# Substitutions in a nanobody against a TlpA family reductase

The target was a TlpA family protein disulfide reductase from Sphingobacteriaceae.

Target sequence: MELSAQNLHSYKLITTKNDTLSRANLEEKIVLLNFWFIGCYPCMKEIPELNKIALSYKDRIMFIAISKDNSKEQINYFIKKFPFLFTQVLPNEELSKSLEITLYPTNILFNKDGKVVFKAEGYTENNLDSLKREIEKLIK

Starting nanobody, numbered sequentially: DVQLQASGGGSVQAGGSLRLSCVASQNISDFLFMGWYRQVPGSQRERVALIFGPFTRYAGSVEGRFTISRDNAKNSIYLQMNNLKPEDSAVYYCRAISGGDYWGQGTQVTVSS

Here is the predicted structure of the unmutated complex.
């Protein structure tokens, strides 16, 4: 059972703007999926660099942040204080279990064919550097 | 650089109450996040309660029994712990996130049956 970017919409991924992500949002796109929560300091340490990546590739990569357990109101409050430029998605336990998310942050990169090409658990500068290199391989 | 001083721990019989206090060395009104965590020897620290802006969150095991509060004028947060159980015995730590990740020294809570 392999998760692909095209199958993500089957999990009913609801954004903080009350939109549901569709197949059209994900089709033929590179997707970066980030799992985080409020109070996760390692998550916060990587967000400034993730924002730079999001700005650099805004038209070529779909950037999605999925909260472990925060409400829409909590996420909106947090983002006003600490900007996070990814599309913000509410908790989805079925997706988190399917992807075996147990450490935070976790970043998963999907190629245009919807296949996982990178997964990193936890914050390290090495994990962040590796993510950047994998993105560059896909963009070439 | 933020210094946090936790106090108010002690020994109490099951069913009793304690109130923990955590005083910060700086104005806390602009802190993103403050909270209480606890740890028993050999285990990871676990979240007990947190406060950020107008929001509070609690571990399921303490919800309804514990209350976190904030007094910005005293640069303090508190944890009111009611109906204590032996399972609540731990070292309790306060934490703040304000540009960095800061932890206080722990205060021991011991609940006897």
């Amino acid at each position: 059972m392999e998760l692909s970017a095209q199958n993500l919409h089957s999990y009913k991924l609801i954004t903080t703007k009350n939109d549901t992500l569709s197949r059209a949002n994900l089709e033929e796109k590179i997707v970066l999926l980030n799992f985080w929560f409020i109070g996760c300091y390692p998550c916060m340490k990587e967000i400034p660099e993730l924002n730079k990546i999001a700005l650099s590739y805004k038209d070529r990569i779909m950037f999605i942040a999925i909260s472990k357990d925060n409400s829409k109101e909590q996420i909106n409050y947090f983002i006003k204080k600490f900007p996070f430029l990814f599309t913000q998605v509410l908790p989805n336990e079925e997706l988190s279990k399917s992807l075996e998310i147990t450490l935070y942050p976790t970043n998963i990169l999907f190629n245009k064919d919807g296949k996982v090409v990178f997964k990193a658990e936890g914050y390290t500068e090495n994990n962040l550097d590796s993510l950047k290199r994998e993105i560059e391989k896909l963009i070439k | 650089d933020v210094q946090l001083q936790a106090s108010g721990g002690g020994s109490v019989q099951a069913g009793g109450s304690l109130r923990l206090s955590c005083v910060a060395s700086q104005n806390i009104s602009d802190f993103l996040f403050m909270g209480w965590y606890r740890q028993v020897p050999g285990s990871q620290r676990e979240r007990v309660a947190l406060i950020f802006g107008p929001f509070t969150r609690y571990a399921g095991s303490v919800e309804g029994r514990f209350t976190i509060s904030r007094d910005n004028a005293k640069n303090s947060i508190y944890l009111q712990m009611n109906n204590l159980k032996p399972e609540d015995s731990a070292v309790y730590y306060c934490r703040a996130i304000s540009g960095g990740d800061y932890w206080g020294q722990g205060t021991q809570v011991t609940v006897s049956s």

All structures and binding effects described here were predicted by computer, not measured.

## 1. L32->E and G100->F

The first variant combined L32->E in CDR1 with G100->F in CDR3, and the predicted effect was strongly negative. L32 had packed against the target's M44 and F78, while G100 only grazed target Y41. The variant had no reliable pose. A charge on a hydrophobic patch or the added bulk of a ring could have been responsible, but the two were not separated.

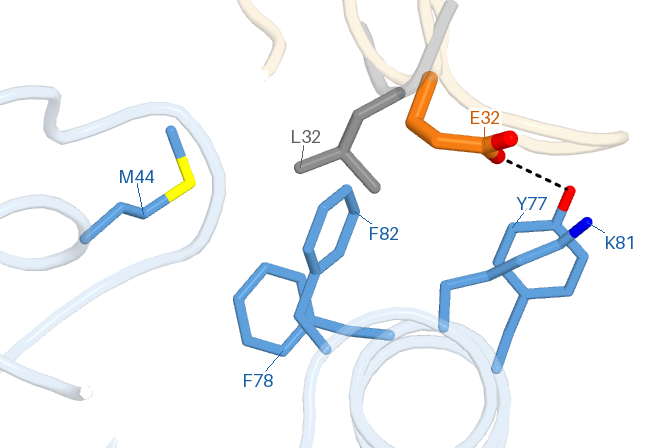
L32->E near target M44, Y77, F78, K81 and F82, with the old side chain gray, the new one orange and target residues blue. Each close-up shows one of several predicted models, with close polar atoms joined by dashes; the description keeps to bonds found in a majority of the models.

## 2. R95->Y

With R95->Y in CDR3, the modelled interface improved. Arginine had hydrogen-bonded to the backbone of target G39. Tyrosine packed on target Y41 instead, and the binder's framework Y37 took up a bond to the G39 backbone. Other contacts shifted too, but the gain plausibly came from adding aromatic packing while keeping that backbone paired. This variant became the current lead.

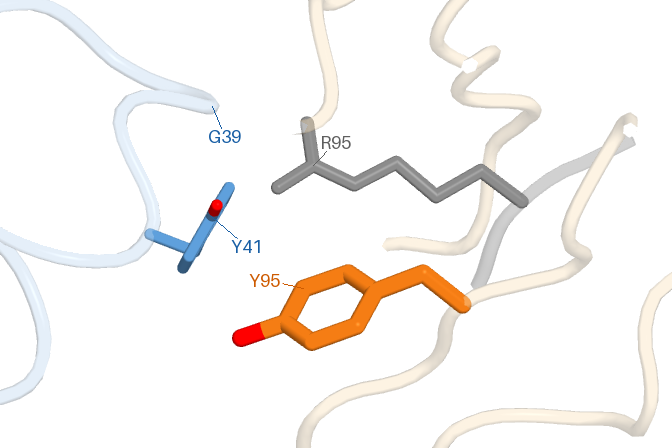
R95->Y with target G39 and Y41.

## 3. F52->L and P54->A

Two CDR2 substitutions, F52->L and P54->A, together underperformed badly in silico. Leucine still touched phenylalanine's target partners, I38, Q74 and Y77, but alanine lost proline's packing on Y77, and binder L50 left I38. Smaller side chains may have loosened the fit, though neither substitution could be blamed individually.

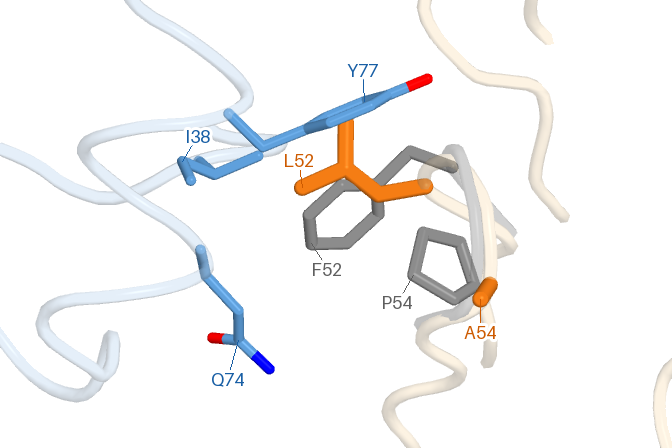
F52->L and P54->A with target I38, Q74 and Y77.

## 4. F52->H

F52->H was predicted to be highly damaging. Histidine kept the contacts with target I38, Q74 and Y77 and added F78, which binder F33 no longer reached. These contacts did not explain so large a decline; the more polar ring may have suited the largely hydrophobic surroundings poorly.

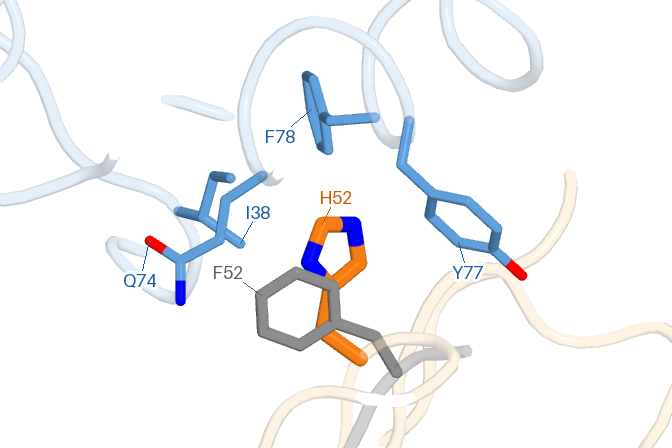
F52->H among target I38, Q74, Y77 and F78.

## 5. G53->L

The modelled interface deteriorated sharply with G53->L in CDR2. Glycine had made a backbone hydrogen bond to target Y77, whereas the leucine variant could not be placed with confidence. There may have been no room for a side chain so close to the target.

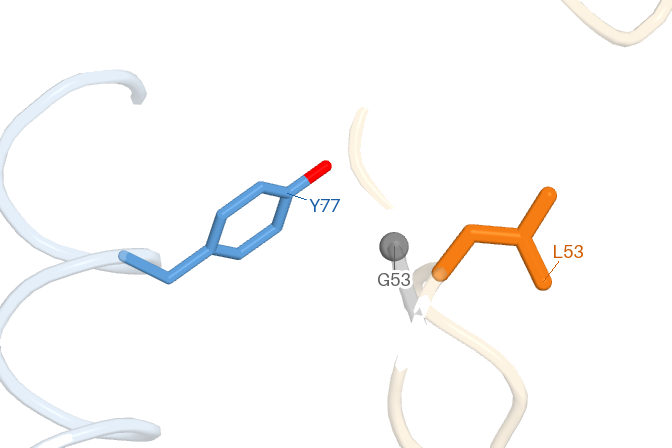
G53->L beside target Y77.

## 6. G53->F

For G53->F, the predicted effect was also strongly negative. A ring might in principle stack on target Y77, but no dependable pose emerged to replace the one with glycine's hydrogen bond. Glycine can adopt backbone angles unfavorable to other residues, and the loop may have needed that freedom.

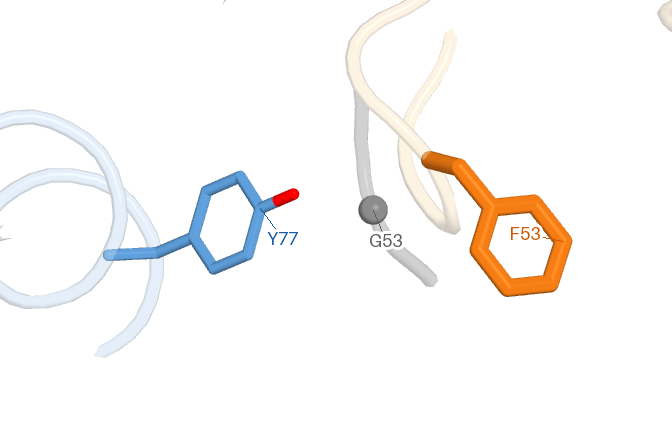
G53->F beside target Y77.

## 7. G53->Y

G53->Y fell far below the current lead in silico. Despite a hydroxyl capable of hydrogen bonding, this variant also lacked a credible pose. The results at this position suggested that bulk was unwelcome next to target Y77, although small replacements went untested.

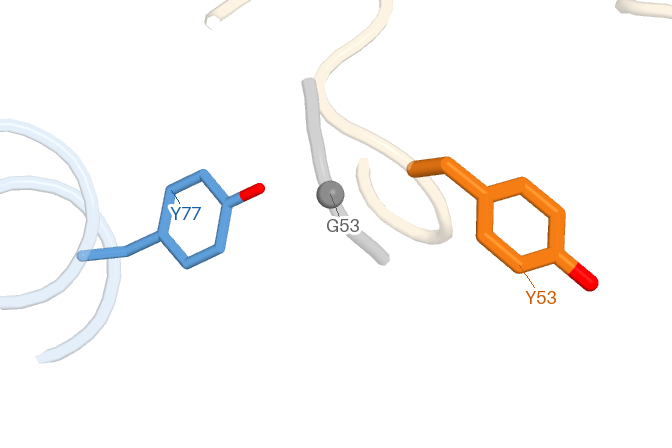
G53->Y, laid onto the earlier design's pose, with target Y77.

## 8. F52->Y

Back at position 52, F52->Y was predicted to be damaging. Tyrosine retained packing on target I38 and Y77 but lost Q74, which instead formed a hydrogen bond with binder R57. The added hydroxyl may have disturbed a close fit around the plain ring.

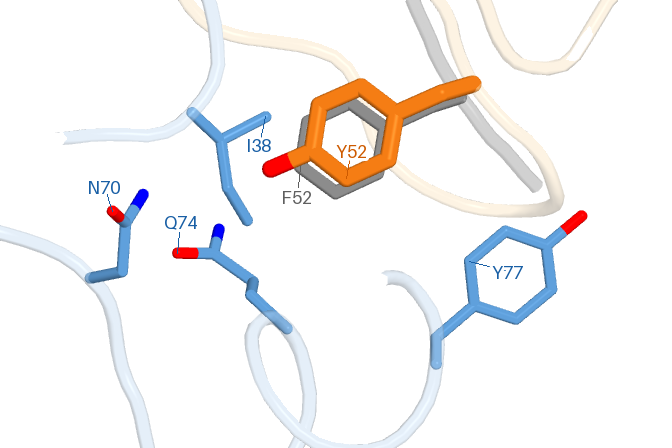
F52->Y with target I38, N70, Q74 and Y77.

## 9. F33->V

In CDR1, F33->V was predicted to be tolerated, with little net change. Phenylalanine had packed on target G39 and F78; valine kept only G39. Elsewhere, gains and losses may have balanced: binder Y95 added a bond to the G39 backbone, for example, while binder R47 lost one to the backbone of target I38. The current lead kept F33.

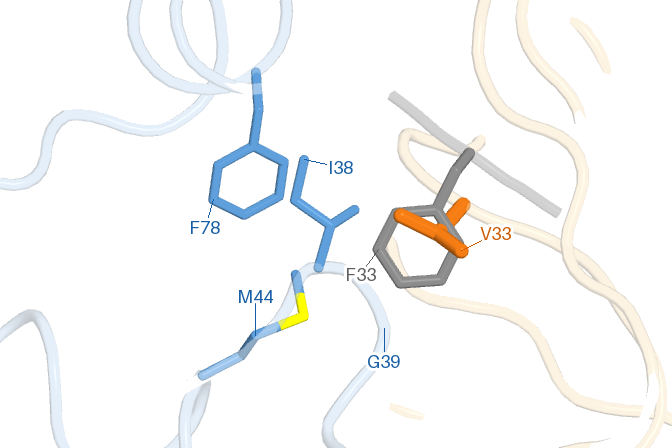
F33->V with target I38, G39, M44 and F78.

## 10. Y95->N

Y95->N caused a steep deterioration in the modelled interface. Asparagine made no lasting target contact where tyrosine had packed on target Y41, and binder Y37 lost both Y41 and its bond to the G39 backbone. Binder I97 and D101 picked up Y41, evidently without compensating. The short amide probably lacked the reach of tyrosine or the original arginine.

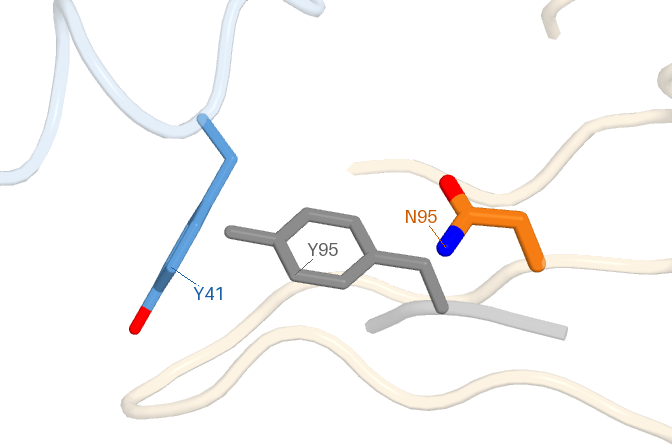
Y95->N opposite target Y41.

## 11. F33->S

The variant with F33->S underperformed by a wide margin in silico. Serine gave up the packing on target G39 and F78 and found no stable replacement. Since valine had been tolerated, the position seemed to need some nonpolar bulk, though not necessarily a ring.

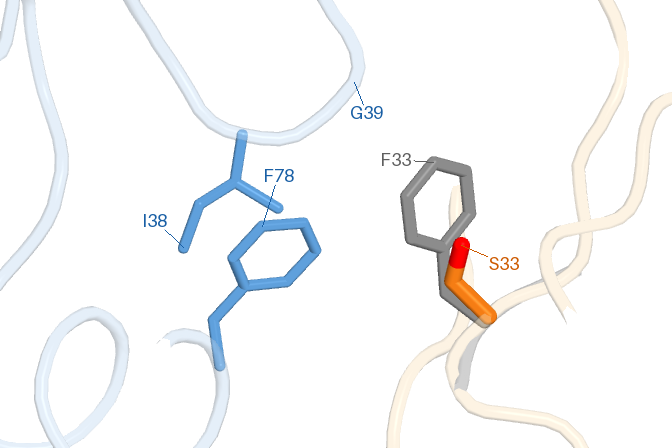
F33->S with target I38, G39 and F78.

## 12. F52->I

The predicted effect of F52->I was negative. Isoleucine packed on target I38 and Y77 but missed Q74. Binder F33 traded target F78 for I38, and binder L50 lost I38. Hydrophobicity alone was apparently insufficient, perhaps because a branched chain could not fill the space as a flat ring did.

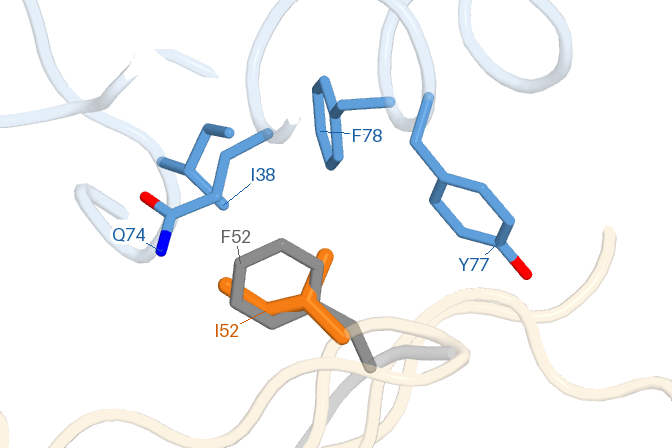
F52->I among target I38, Q74, Y77 and F78.

## 13. F52->D

With F52->D, the modelled interface deteriorated. Aspartate kept target Y77 and formed a salt bridge with target K81, but abandoned I38 and Q74. Binder L32 gained a backbone hydrogen bond to K81 and lost target F78. The new polar contacts probably did not repay the lost packing, although the decline was smaller than with histidine.

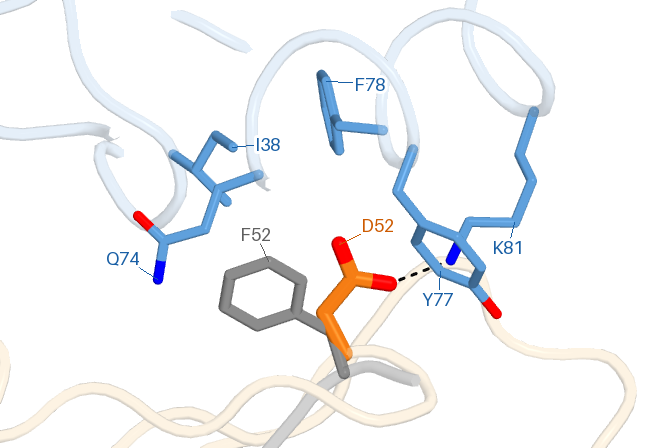
F52->D with target I38, Q74, Y77, F78 and K81.

## 14. R57->K

R57->K in CDR2 outperformed the current lead in silico and replaced it. Lysine preserved arginine's packing on target D69 and the hydrogen bond to its backbone, while losing the salt bridge to D69 and the packing on target Q74. These losses did not explain the gain, but suggested that this salt bridge was dispensable.

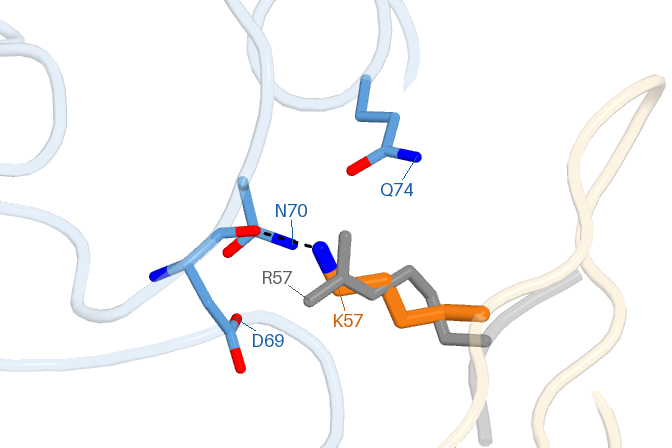
R57->K with target D69, N70 and Q74.

## 15. L50->S

L50->S in CDR2 was predicted to be damaging. Leucine had packed on target I38, whereas serine held no consistent contact. Binder F33 shifted from target F78 to I38, and binder K57 stopped packing on target D69. A small polar residue probably left the hydrophobic I38 less well covered.

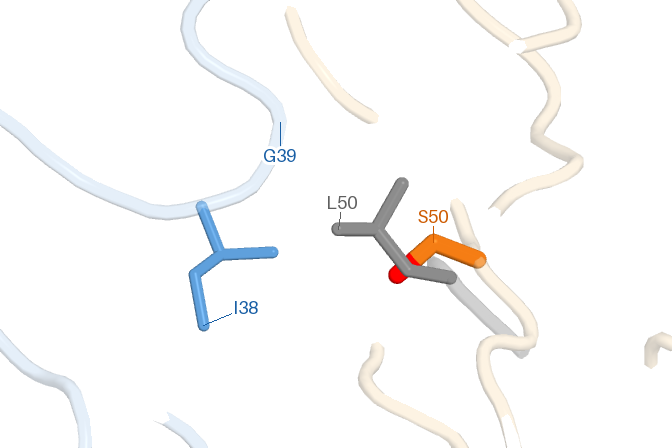
L50->S near target I38 and G39.

## 16. F52->D

F52->D, now on the lead carrying K57, again underperformed in silico. Aspartate once more exchanged packing on target I38 and Q74 for a salt bridge to K81, keeping Y77. Binder R47 also lost its close approach to the like-charged target K68, but any relief was apparently too small to offset losing the ring.

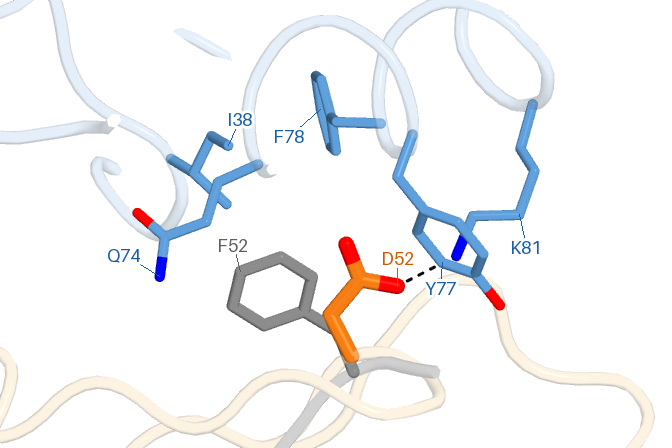
F52->D in the K57 background, with target I38, Q74, Y77, F78 and K81.

## 17. L32->W and K57->S

Together, L32->W in CDR1 and K57->S in CDR2 were predicted to be advantageous, and both were carried forward. Tryptophan kept leucine's contacts with target F78, K81 and F82 and added Y77, while binder F33 gained target I38. Serine gave up lysine's hold on target D69 and only brushed Q74. A broad indole plausibly suited this aromatic patch, but neither substitution was tested alone, so the credit could not be divided.

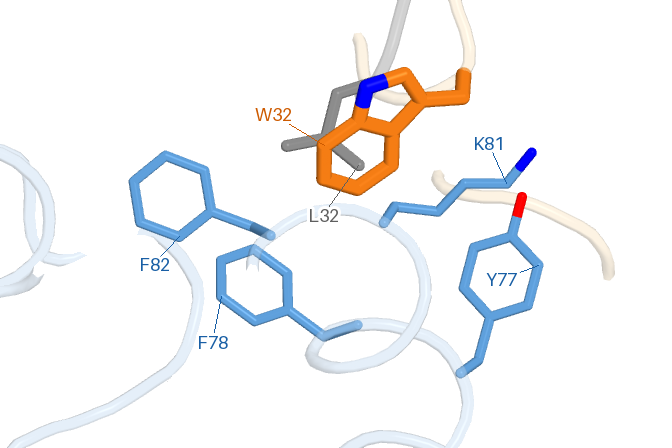
L32->W with target Y77, F78, K81 and F82.

## The final design

The best design overall carried L32->W, R57->S and R95->Y. It far outperformed the starting nanobody in silico, and its interface was predicted with confidence.

Final sequence: DVQLQASGGGSVQAGGSLRLSCVASQNISDFWFMGWYRQVPGSQRERVALIFGPFTSYAGSVEGRFTISRDNAKNSIYLQMNNLKPEDSAVYYCYAISGGDYWGQGTQVTVSS

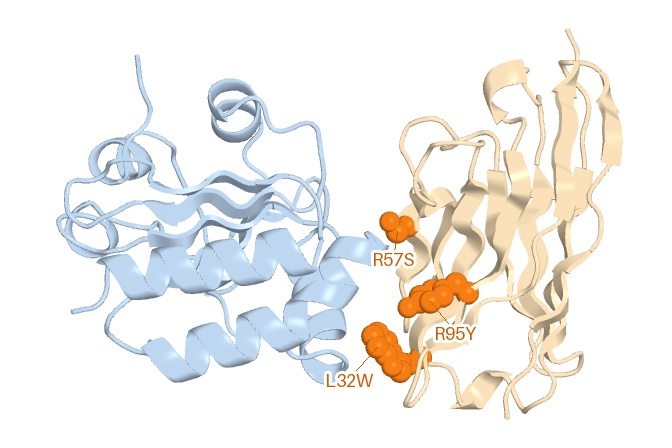
The final complex, with the target pale blue, the binder pale orange and side chains that differ from the start as orange spheres.

## What the target wants from a binder

The predictions favored nonpolar and aromatic coverage of target I38 and the helical surface from E73 to F82. Binder position 52 did best with phenylalanine, reaching I38, Q74 and Y77. Beside it, glycine at 53 supplied a backbone bond to Y77, against which binder P54 and F55 also packed. Position 50 preferred leucine to serine, and position 33 accepted phenylalanine or valine. Tryptophan at 32 spanned target Y77, F78, K81 and F82, though its benefit was seen only alongside S57.

Around target G39 and Y41, the predictions favored tyrosine at binder position 95, which finally packed on Y41 and M44. In the binder's framework, Y37 bonded to the G39 backbone and W103 packed on Y41. Binder R47 kept a salt bridge to target D69, while position 57 did not appear to need one.

The modelling argued against bulky residues at 53, small polar residues at 33, 50 or 95, and trading the ring at 52 for a salt bridge.